# Mutations in a minibinder against a bacterial polyketide cyclase / dehydrase and lipid transport protein

Target sequence: MYQLASSAVIVDCSRIQAFAYAADLENFGDWFPGVIAIVGQDELSFATVGKTYSETVAVPLRGNRQVLIQVVEVEASRRLVTEGDLPFLLPRMEIEFRDVGPDACEVRWRMCSRSDGALTRHLLLPVAGQLMRRRAERGLGRLKRHLEGKAP

Starting binder sequence: PRSNATIDPARADRIYRRVMDDDEMLEIFYGAVVAYPEDQPVLEESGGEHERFLERYGLSEEELLALLDYLA

Co-folded model of the target and the binder:
């Protein structure tokens, strides 16, 4: 598994509040750049292992792409992990929530590629990593402002 | 390699560094990179993004493919 990006932010809200918003992935497009929409595909509640989503991402030159997202790990109010079926990249996204005070938490976003294909390693993975790093920094900033009751 | 054209390695490296440091161009370049393993043409007009990328870096279509071949 190849790490693409990792970023974190301190948010002035409880870990439980942060998880309730950020791990509800139908909110993801409101704060993470490049995501047009993400819609649940089943009747499972958010943050349930096995829940699936259809994610619409903008890919310049290729039009919008649909990515099937599945929740593969949950630790209540602490961790959400998803895996996506985007060809060649095969993203694994991880969001972790850790207490840093009574009304403050660290939200850490991380993305890895499940791909082990040598053909794409030298071009796709470095470019995706740089893109996702920039998106994550901006996205966590928007998430922080939202959770703290500020404008995006 | 997917292109019959070549690109000067120093020029390719300069373009790559410029792209990696420009948010808008990086977004467009990512689209080209995603398609590279699939050998797929640009789908429908994309608001001129393809043309703006080529124009920004003084690239032909063939040189863009050569750039991707060089970097891969």
């Amino acid at each position: 598994m190849y790490q693409l990006a990792s970023s974190a932010v301190i948010v002035d809200c409880s870990r439980i509040q942060a998880f309730a918003y950020a791990a509800d992935l139908e909110n993801f497009g409101d704060w993470f750049p490049g995501v047009i929409a993400i819609v649940g595909q089943d009747e499972l509640s958010f943050a349930t292992v096995g829940k699936t989503y259809s994610e619409t991402v903008a890919v310049p030159l290729r039009g919008n792409r649909q990515v099937l997202i599945q929740v593969v790990e949950v630790e209540a109010s602490r961790r959400l992990v998803t895996e996506g079926d985007l060809p060649f990249l095969l993203p694994r996204m991880e969001i972790e929530f850790r207490d840093v005070g009574p009304d403050a938490c660290e939200v850490r976003w991380r993305m890895c590629s499940r791909s082990d294909g040598a053909l794409t390693r030298h071009l796709l993975l470095p470019v995706a990593g740089q893109l996702m790093r920039r998106r994550a920094e901006r996205g966590l900033g928007r998430l922080k402002r939202h959770l703290e009751g500020k404008a995006p | 390699p997917r292109s019959n054209a070549t690109i000067d390695p120093a020029r390719a490296d300069r373009i790559y560094r410029r792209v990696m440091d420009d948010d808008e161009m990086l977004e467009i370049f990512y689209g080209a990179v995603v398609a590279y393993p699939e050998d797929q043409p640009v789908l429908e007009e994309s608001g001129g993004e393809h043309e703006r990328f080529l124009e920004r870096y003084g690239l032909s279509e063939e040189e863009l493919l050569a750039l991707l071949d060089y970097l891969a």

Every structure and binding outcome described here was predicted by computation, and none was measured.

## Design 1: Ala5→Val, Ala32→Val

Two binder alanines became valines: Ala5, in a loop without stable target contact, and Ala32, in helix 2, which grazed target Leu61. Predicted affinity improved over the starting binder, and this became the working design, the basis for further mutations. Val32 brushed target Leu61 and Arg62, while binder Glu27 gained a salt bridge to Arg138. Extra hydrophobic bulk near Leu61 may have helped, although neither valine was tested alone.

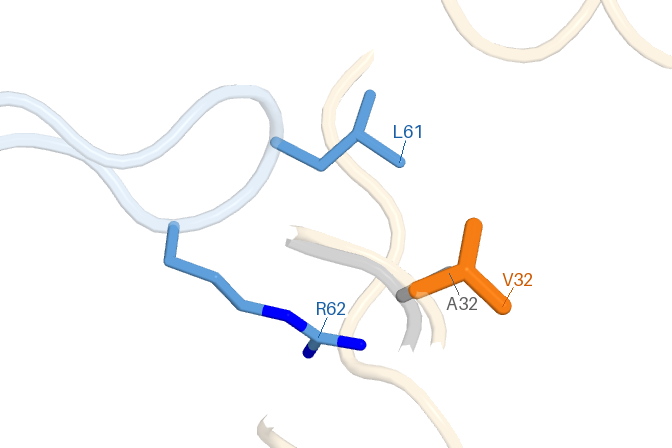
Ala32→Val beside target Leu61 and Arg62, with the old side chain gray, the new one orange and target residues blue. Dashes in these pictures mark polar contacts in a single prediction; some don't hold up in repeat predictions, and the text doesn't count them.

## Design 2: Leu26→Tyr, Leu71→Glu

Binder Leu26 (helix 2) had packed against target Gln130 and Leu131, and Leu71 (helix 4) against Leu123. Substituting tyrosine and glutamate severely hurt predicted binding. The complex could not be modelled reliably. Crowding at position 26 or a charge against hydrophobic Leu123 could have been responsible.

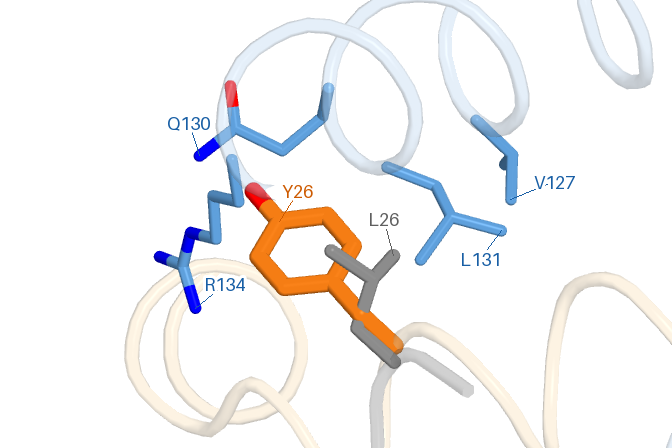
Leu26→Tyr overlaid on the earlier pose, with target Val127, Gln130, Leu131 and Arg134.

## Design 3: Asp23→Met, Tyr30→Val, Val34→Ile, Pro41→Gln

In binder helix 2, Asp23 had formed a salt bridge with target Arg134, Tyr30 had covered Val59, Leu124, Val127, Ala128 and Leu131, and Val34 had made only glancing contacts. Loop residue Pro41 had grazed Arg62. In silico, affinity fell far below that of the working design. Met23 reached target Leu131 and Arg135, and Ile34 met Phe88 and Leu124, but Val30 kept only Val127 and Leu131, and Gln41 had no stable partner. The lost salt bridge and aromatic coverage probably outweighed the new packing.

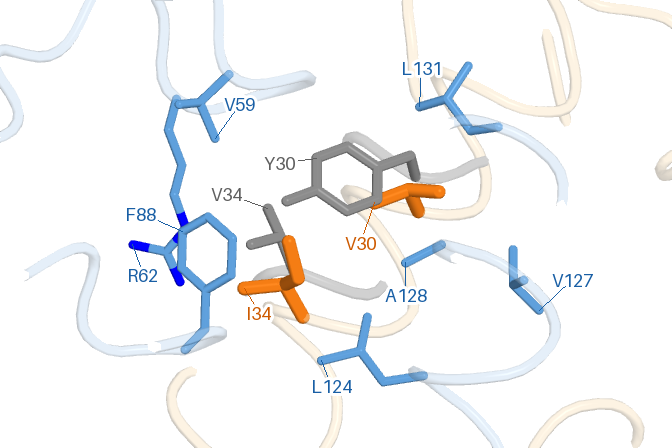
Tyr30→Val and Val34→Ile with target Val59, Phe88, Leu124, Val127 and Leu131.

## Design 4: Glu27→Arg, Leu71→Glu

Binder Glu27 had lain against target Leu131 and paired with Arg135 and Arg138, while Leu71 had rested on Leu123. With arginine and glutamate in their places, binding was expected to fall sharply. No dependable pose emerged. Arg27 would face like charges, but Glu71, shared with Design 2, might alone have explained the loss.

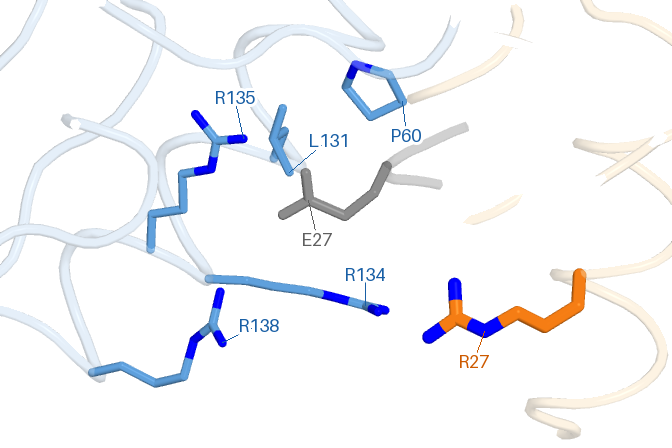
Glu27→Arg overlaid on the earlier pose, with target Leu131, Arg134, Arg135 and Arg138.

## Design 5: Ala72→Leu

The binder's terminal Ala72 had lightly touched target Leu119, His122 and Leu123. Following its mutation to leucine, the complex showed greatly impaired predicted binding. Leu72 packed against Leu119 and Leu123, and binder Glu38 gained a salt bridge to Arg65, so the contacts did not explain the result.

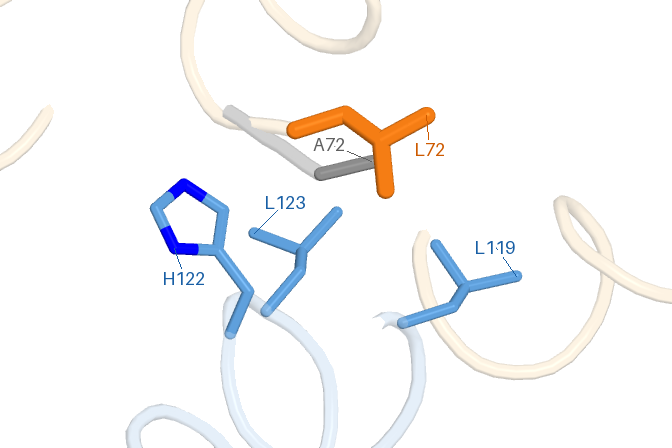
Ala72→Leu beside target Leu119, His122 and Leu123.

## Design 6: Pro37→Met

Pro37, in binder helix 2, had contacted target Phe88 and Leu119. Methionine improved predicted affinity, and this variant became the working design. Met37 kept both partners and reached Thr120 and Leu124, while binder Glu38 gained a salt bridge to Arg62. A long, flexible, nonpolar side chain probably filled this hydrophobic patch better, and removing proline may have eased the helix.

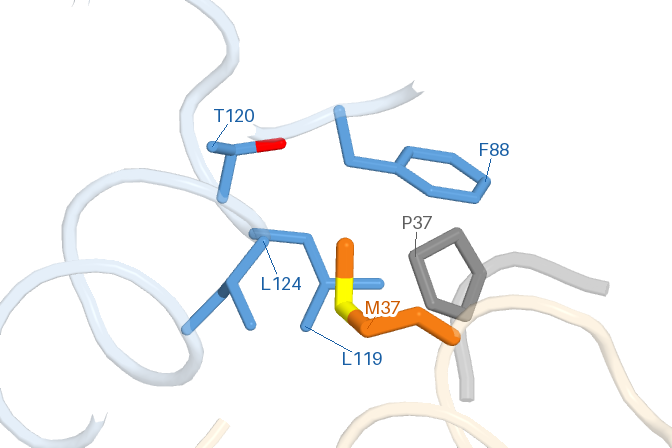
Pro37→Met among target Phe88, Leu119, Thr120 and Leu124.

## Design 7: Gly31→Tyr

Gly31, in binder helix 2, had skimmed target Val59, Pro60 and Arg62. Tyrosine here hurt predicted binding. Tyr31 packed against Val59 and Pro60 and hydrogen-bonded to the Ala58 backbone, but binder Tyr30 and Val34 both lost Val59, and Val34 also lost Arg62. The ring apparently displaced its neighbours' packing.

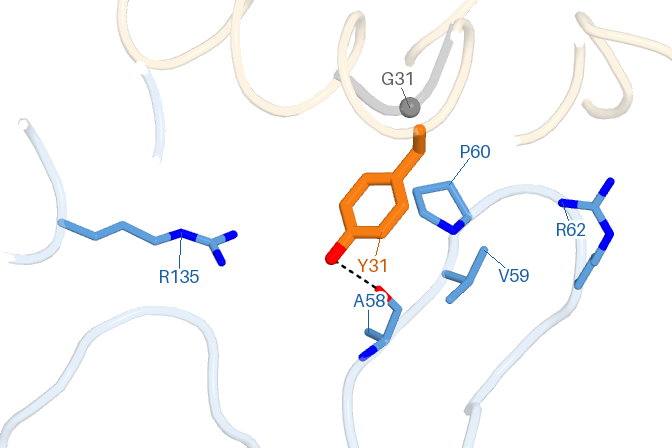
Gly31→Tyr beside target Ala58, Val59, Pro60 and Arg62.

## Design 8: Gly47→Leu, Glu49→Arg, Phe53→Leu, Glu62→Gln

In binder helix 3, Glu49 had grazed target Leu61, whereas Gly47 and Phe53 had no stable target contact, nor did Glu62 in helix 4. The variant's computed affinity surpassed that of the working design, which it replaced. Only Arg49 among the new residues engaged the target, packing against Leu61, and binder Tyr30 traded Val59 for Pro60. Arginine's long aliphatic stem may have suited Leu61, and replacing glycine may have steadied the helix, but no mutation was isolated.

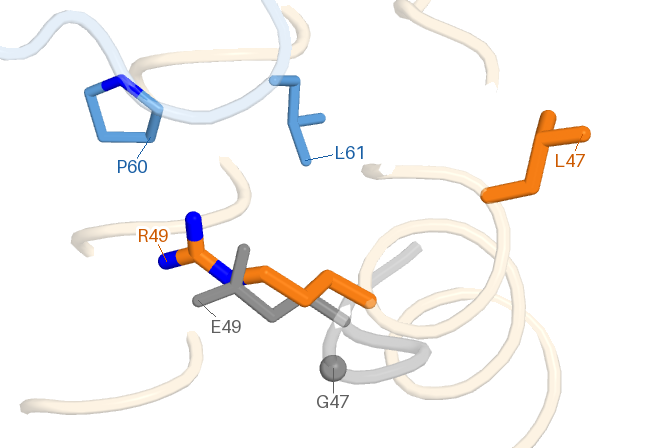
Glu49→Arg and Gly47→Leu with target Pro60 and Leu61.

## Design 9: Tyr30→Leu, Met37→Glu, Val42→Arg, Leu43→Ser

Binder Tyr30 had spanned target Pro60 and the helical face from Leu124 to Leu131, and Met37 had contacted Phe88, Leu119 and Thr120. Loop residues Val42 and Leu43 had packed against Leu61, with Leu43 also meeting Arg62. Binding was expected to fall steeply. Leu30 retained only target Val127 and Ala128, Glu37 met just Leu124, and Arg42 scarcely reached Leu61. Ser43 kept the backbone hydrogen bond to Leu61 and added another, but lost its packing. Widespread loss of hydrophobic contact was the likely cause.

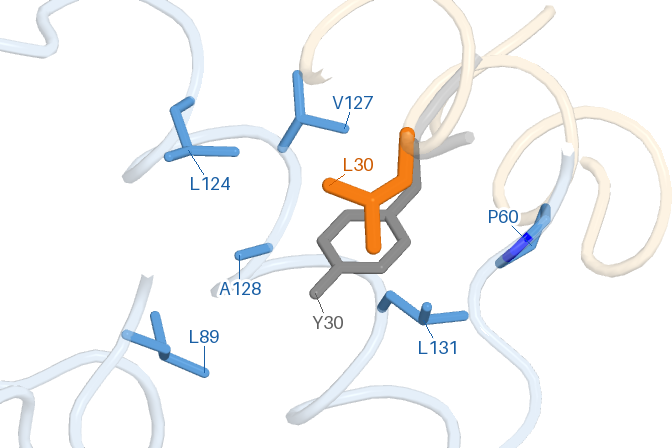
Tyr30→Leu with target Pro60, Leu124, Val127, Ala128 and Leu131.

## Design 10: Tyr30→Glu, Ala35→Ser, Pro41→Ala, Arg49→Gln

Besides the broadly packed Tyr30, this design changed binder Ala35, which had rested on target Arg62, Pro41, whose backbone had hydrogen-bonded to Arg62, and Arg49, which had lain against Leu61. Following these mutations, modelled binding was much weaker. Glu30 kept only target Val127 and Leu131, Ser35 made faint contact, and Ala41 lost the hydrogen bond, although Gln49 gained one to the Leu61 backbone. A carboxylate on a hydrophobic face plausibly contributed.

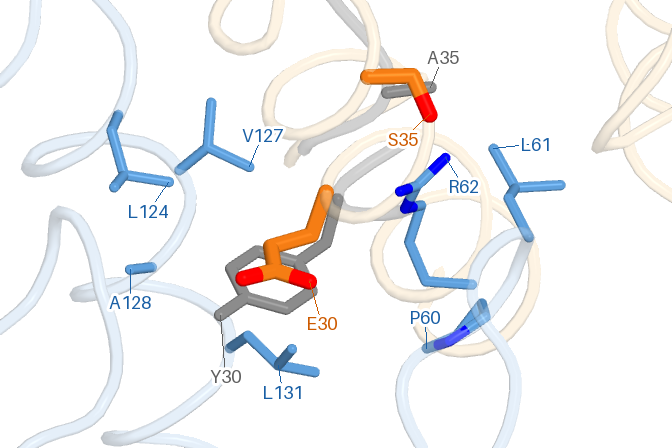
Tyr30→Glu and Ala35→Ser with target Leu61, Arg62, Val127 and Leu131.

## Design 11: Met20→Tyr, Gln40→Tyr

Met20, in binder helix 1, had packed against target Val127 and Gln130, with backbone hydrogen bonds to Gln130 and Arg134. Loop residue Gln40 had lain against Arg62. With tyrosine at both, predicted affinity was greatly diminished. Tyr20 kept the hydrogen bonds but lost Val127, and Tyr40 still met Arg62. Binder Ile28, Tyr30 and Ala35 lost contacts along target Pro60 to Arg62, suggesting that one or both rings disturbed the fit.

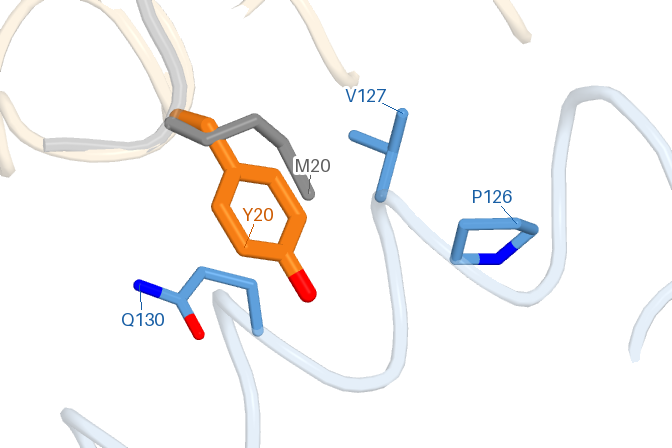
Met20→Tyr beside target Pro126, Val127 and Gln130.

## Design 12: Met20→Ile, Tyr36→His, Met37→Ala, His50→Glu

Binder Met20 had contacted target Val127 and Gln130, Tyr36 had covered Leu123, Met37 had occupied the Phe88 patch, and His50 had grazed Leu61. Together the mutations hurt predicted binding. Ile20 lost Val127 and the hydrogen bond to Gln130, His36 and Ala37 kept only faint contacts, and Glu50 had no stable partner. The shorter side chains probably left hydrophobic surface uncovered.

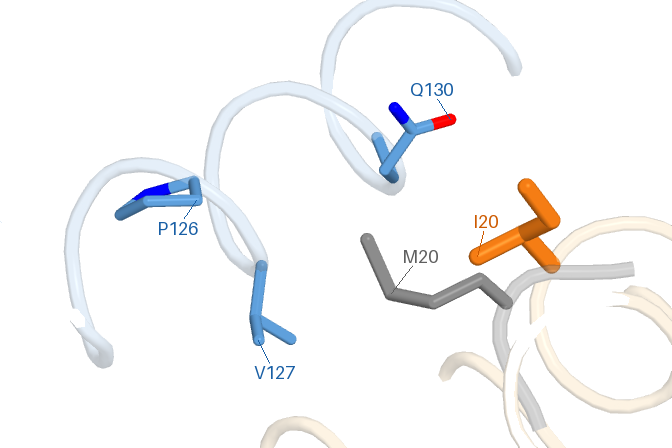
Met20→Ile beside target Pro126, Val127 and Gln130.

## Design 13: Tyr16→Phe, Glu38→Tyr

Tyr16, in binder helix 1, had brushed target Pro126 and Val127. Glu38, in helix 2, had formed salt bridges with Arg62 and Arg65 and touched Phe88. In silico, affinity declined relative to the working design. Phe16 packed against target Val127, and Tyr38 lay against Arg62, Pro87 and Phe88 and hydrogen-bonded to Arg65. These contacts apparently could not replace the salt bridges, though a cost from Phe16 was not excluded.

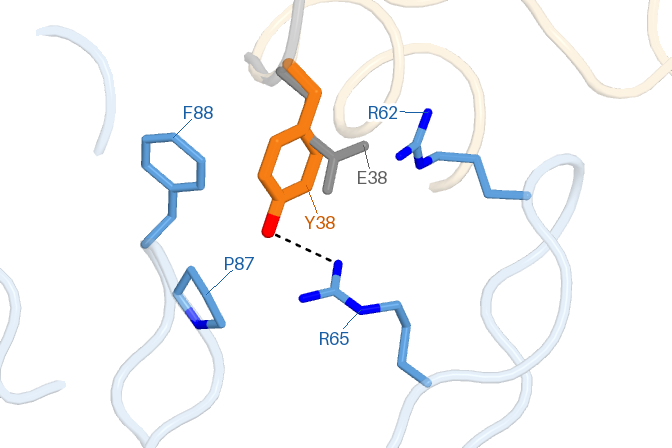
Glu38→Tyr with target Arg62, Arg65, Pro87 and Phe88.

## Design 14: Leu26→Ile, Glu38→Arg

Binder Leu26 had packed against target Gln130 and Leu131, and Glu38 had paired with Arg62 and Arg65. With isoleucine and arginine substituted, binding was expected to drop markedly. Ile26 kept both partners, while Arg38 still touched Phe88 but placed positive charge beside the target arginines. Repulsion probably contributed.

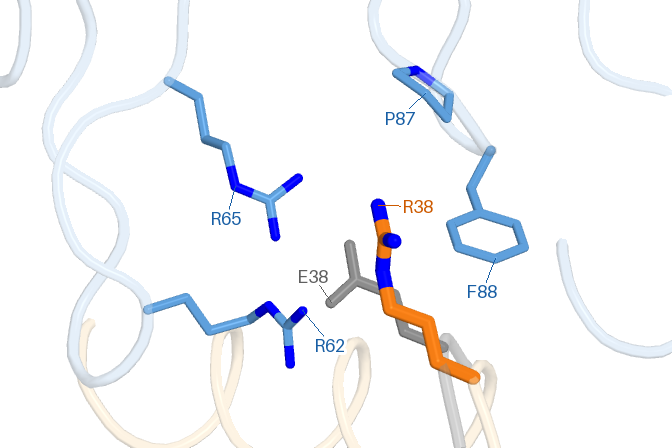
Glu38→Arg with target Arg62, Arg65, Pro87 and Phe88.

## Design 15: Asp23→Glu

Binder Asp23 had packed against target Arg134 and formed a salt bridge with it. Following mutation to glutamate, predicted binding was essentially unchanged, and the working design was kept. Glu23 still lay against Arg134 but paired with Arg138. This arginine-rich stretch seemed to accept either acid.

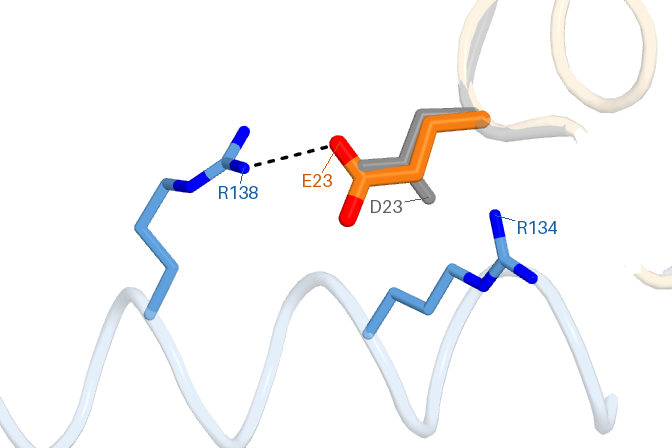
Asp23→Glu beside target Arg134 and Arg138.

## Design 16: Leu26→Ala, Glu38→Pro, Arg49→His, Leu71→Arg

Binder Leu26 had contacted target Gln130 and Leu131, Glu38 had paired with Arg62 and Arg65, Arg49 had met Leu61, and Leu71 had met Leu123. Predicted affinity was severely diminished, and the binder could not be placed with confidence. Lost packing, lost salt bridges and a proline within helix 2 were all plausible causes.

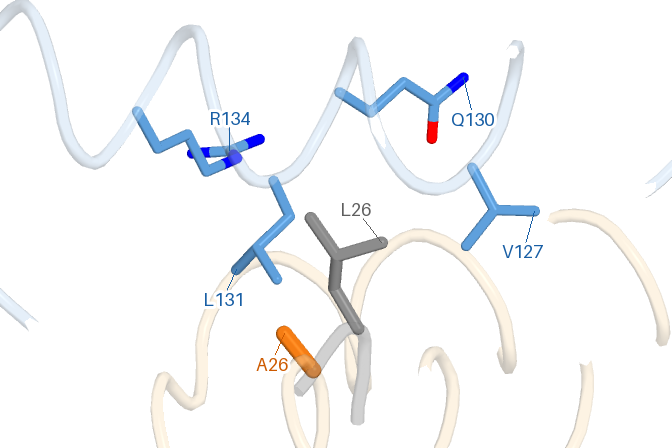
Leu26→Ala with target Val127, Gln130, Leu131 and Arg134.

## Design 17: Asp22→Ile, Glu27→Ser

Binder loop residue Asp22 had grazed target Arg134, while Glu27 had packed against Leu131 and paired with Arg135. Isoleucine and serine here badly hurt predicted binding. Ile22 packed against Arg134, and Ser27 hydrogen-bonded to Arg135 but lost Leu131. Removing two acids beside these arginines probably weakened electrostatic attraction.

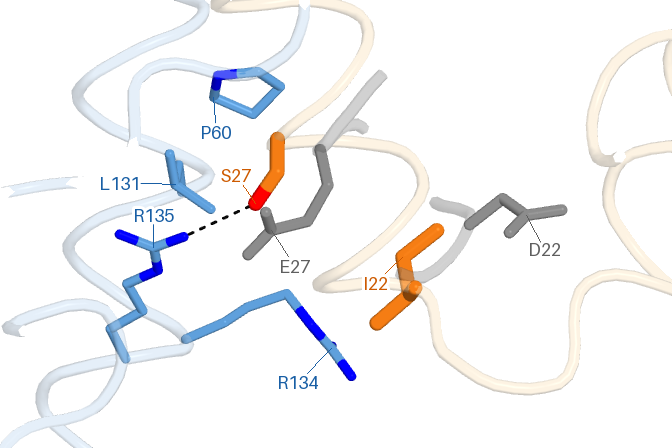
Glu27→Ser and Asp22→Ile with target Leu131, Arg134 and Arg135.

## Design 18: Glu38→Arg

Binder Glu38, the partner of target Arg62 and Arg65, was mutated to arginine alone. Computed affinity declined relative to the working design. Arg38 retained Phe88 but again faced like charges, supporting a preference for an acid here. The loss was smaller than in Design 14, implying that Leu26→Ile had carried its own cost despite preserving its contacts.

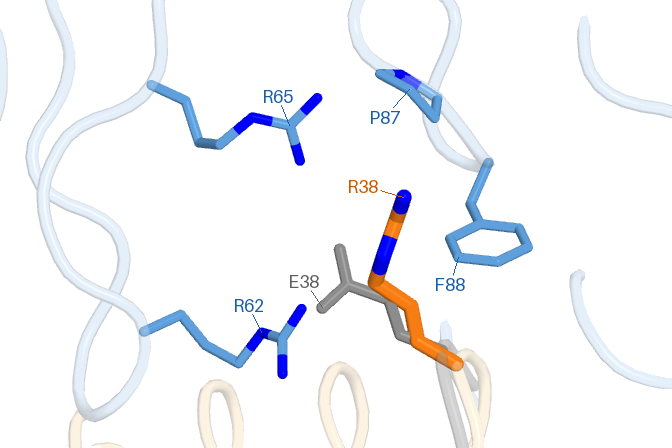
Glu38→Arg near target Arg62, Arg65, Pro87 and Phe88.

## Final design

Design 8 was the best overall, with a confidently modelled interface and far better predicted binding than the starting binder. It carried Ala5→Val, Ala32→Val, Pro37→Met, Gly47→Leu, Glu49→Arg, Phe53→Leu and Glu62→Gln.

Final binder sequence: PRSNVTIDPARADRIYRRVMDDDEMLEIFYGVVVAYMEDQPVLEESLGRHERLLERYGLSEQELLALLDYLA

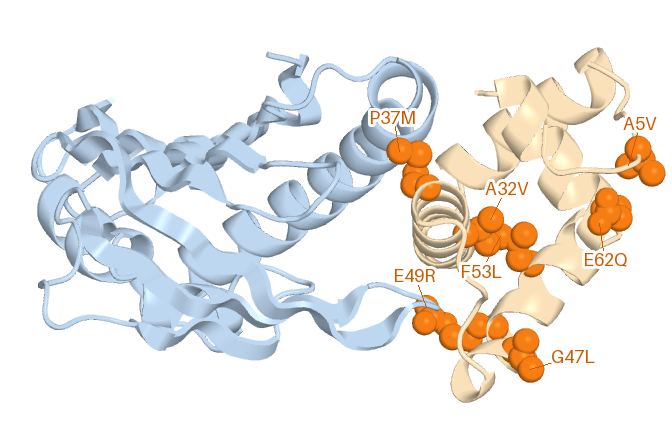
The final complex, with the target pale blue, the binder pale orange and side chains differing from the start as orange spheres.

## What the predictions favored

The predictions favored hydrophobic coverage of the target's helical face from Leu119 to Leu131. Binder Met20, Leu26, Phe29, Tyr30, Val33, Tyr36 and Leu71 supplied it, with Met37 extending to Phe88. Methionine at 37 was the one gain traced to a single mutation. Support for methionine at 20, leucine at 26 and 71, and tyrosine at 30 came from designs with several mutations and was less direct.

Acids were favored opposite the target's arginines: Asp or Glu at binder position 23 and Glu27 facing Arg134, Arg135 and Arg138, and Glu38 facing Arg62 and Arg65. Target Leu61 was enclosed by binder Ile28, Val32, Val42, Leu43, Ser46 and Arg49, while the backbones of Pro41 and Leu43 hydrogen-bonded to Arg62 and Leu61, respectively.

The predictions argued against positive charge at binder position 38, charged or smaller residues at the hydrophobic anchors, and bulky replacements for Gly31 or Ala72, where new contacts came with weaker modelled binding.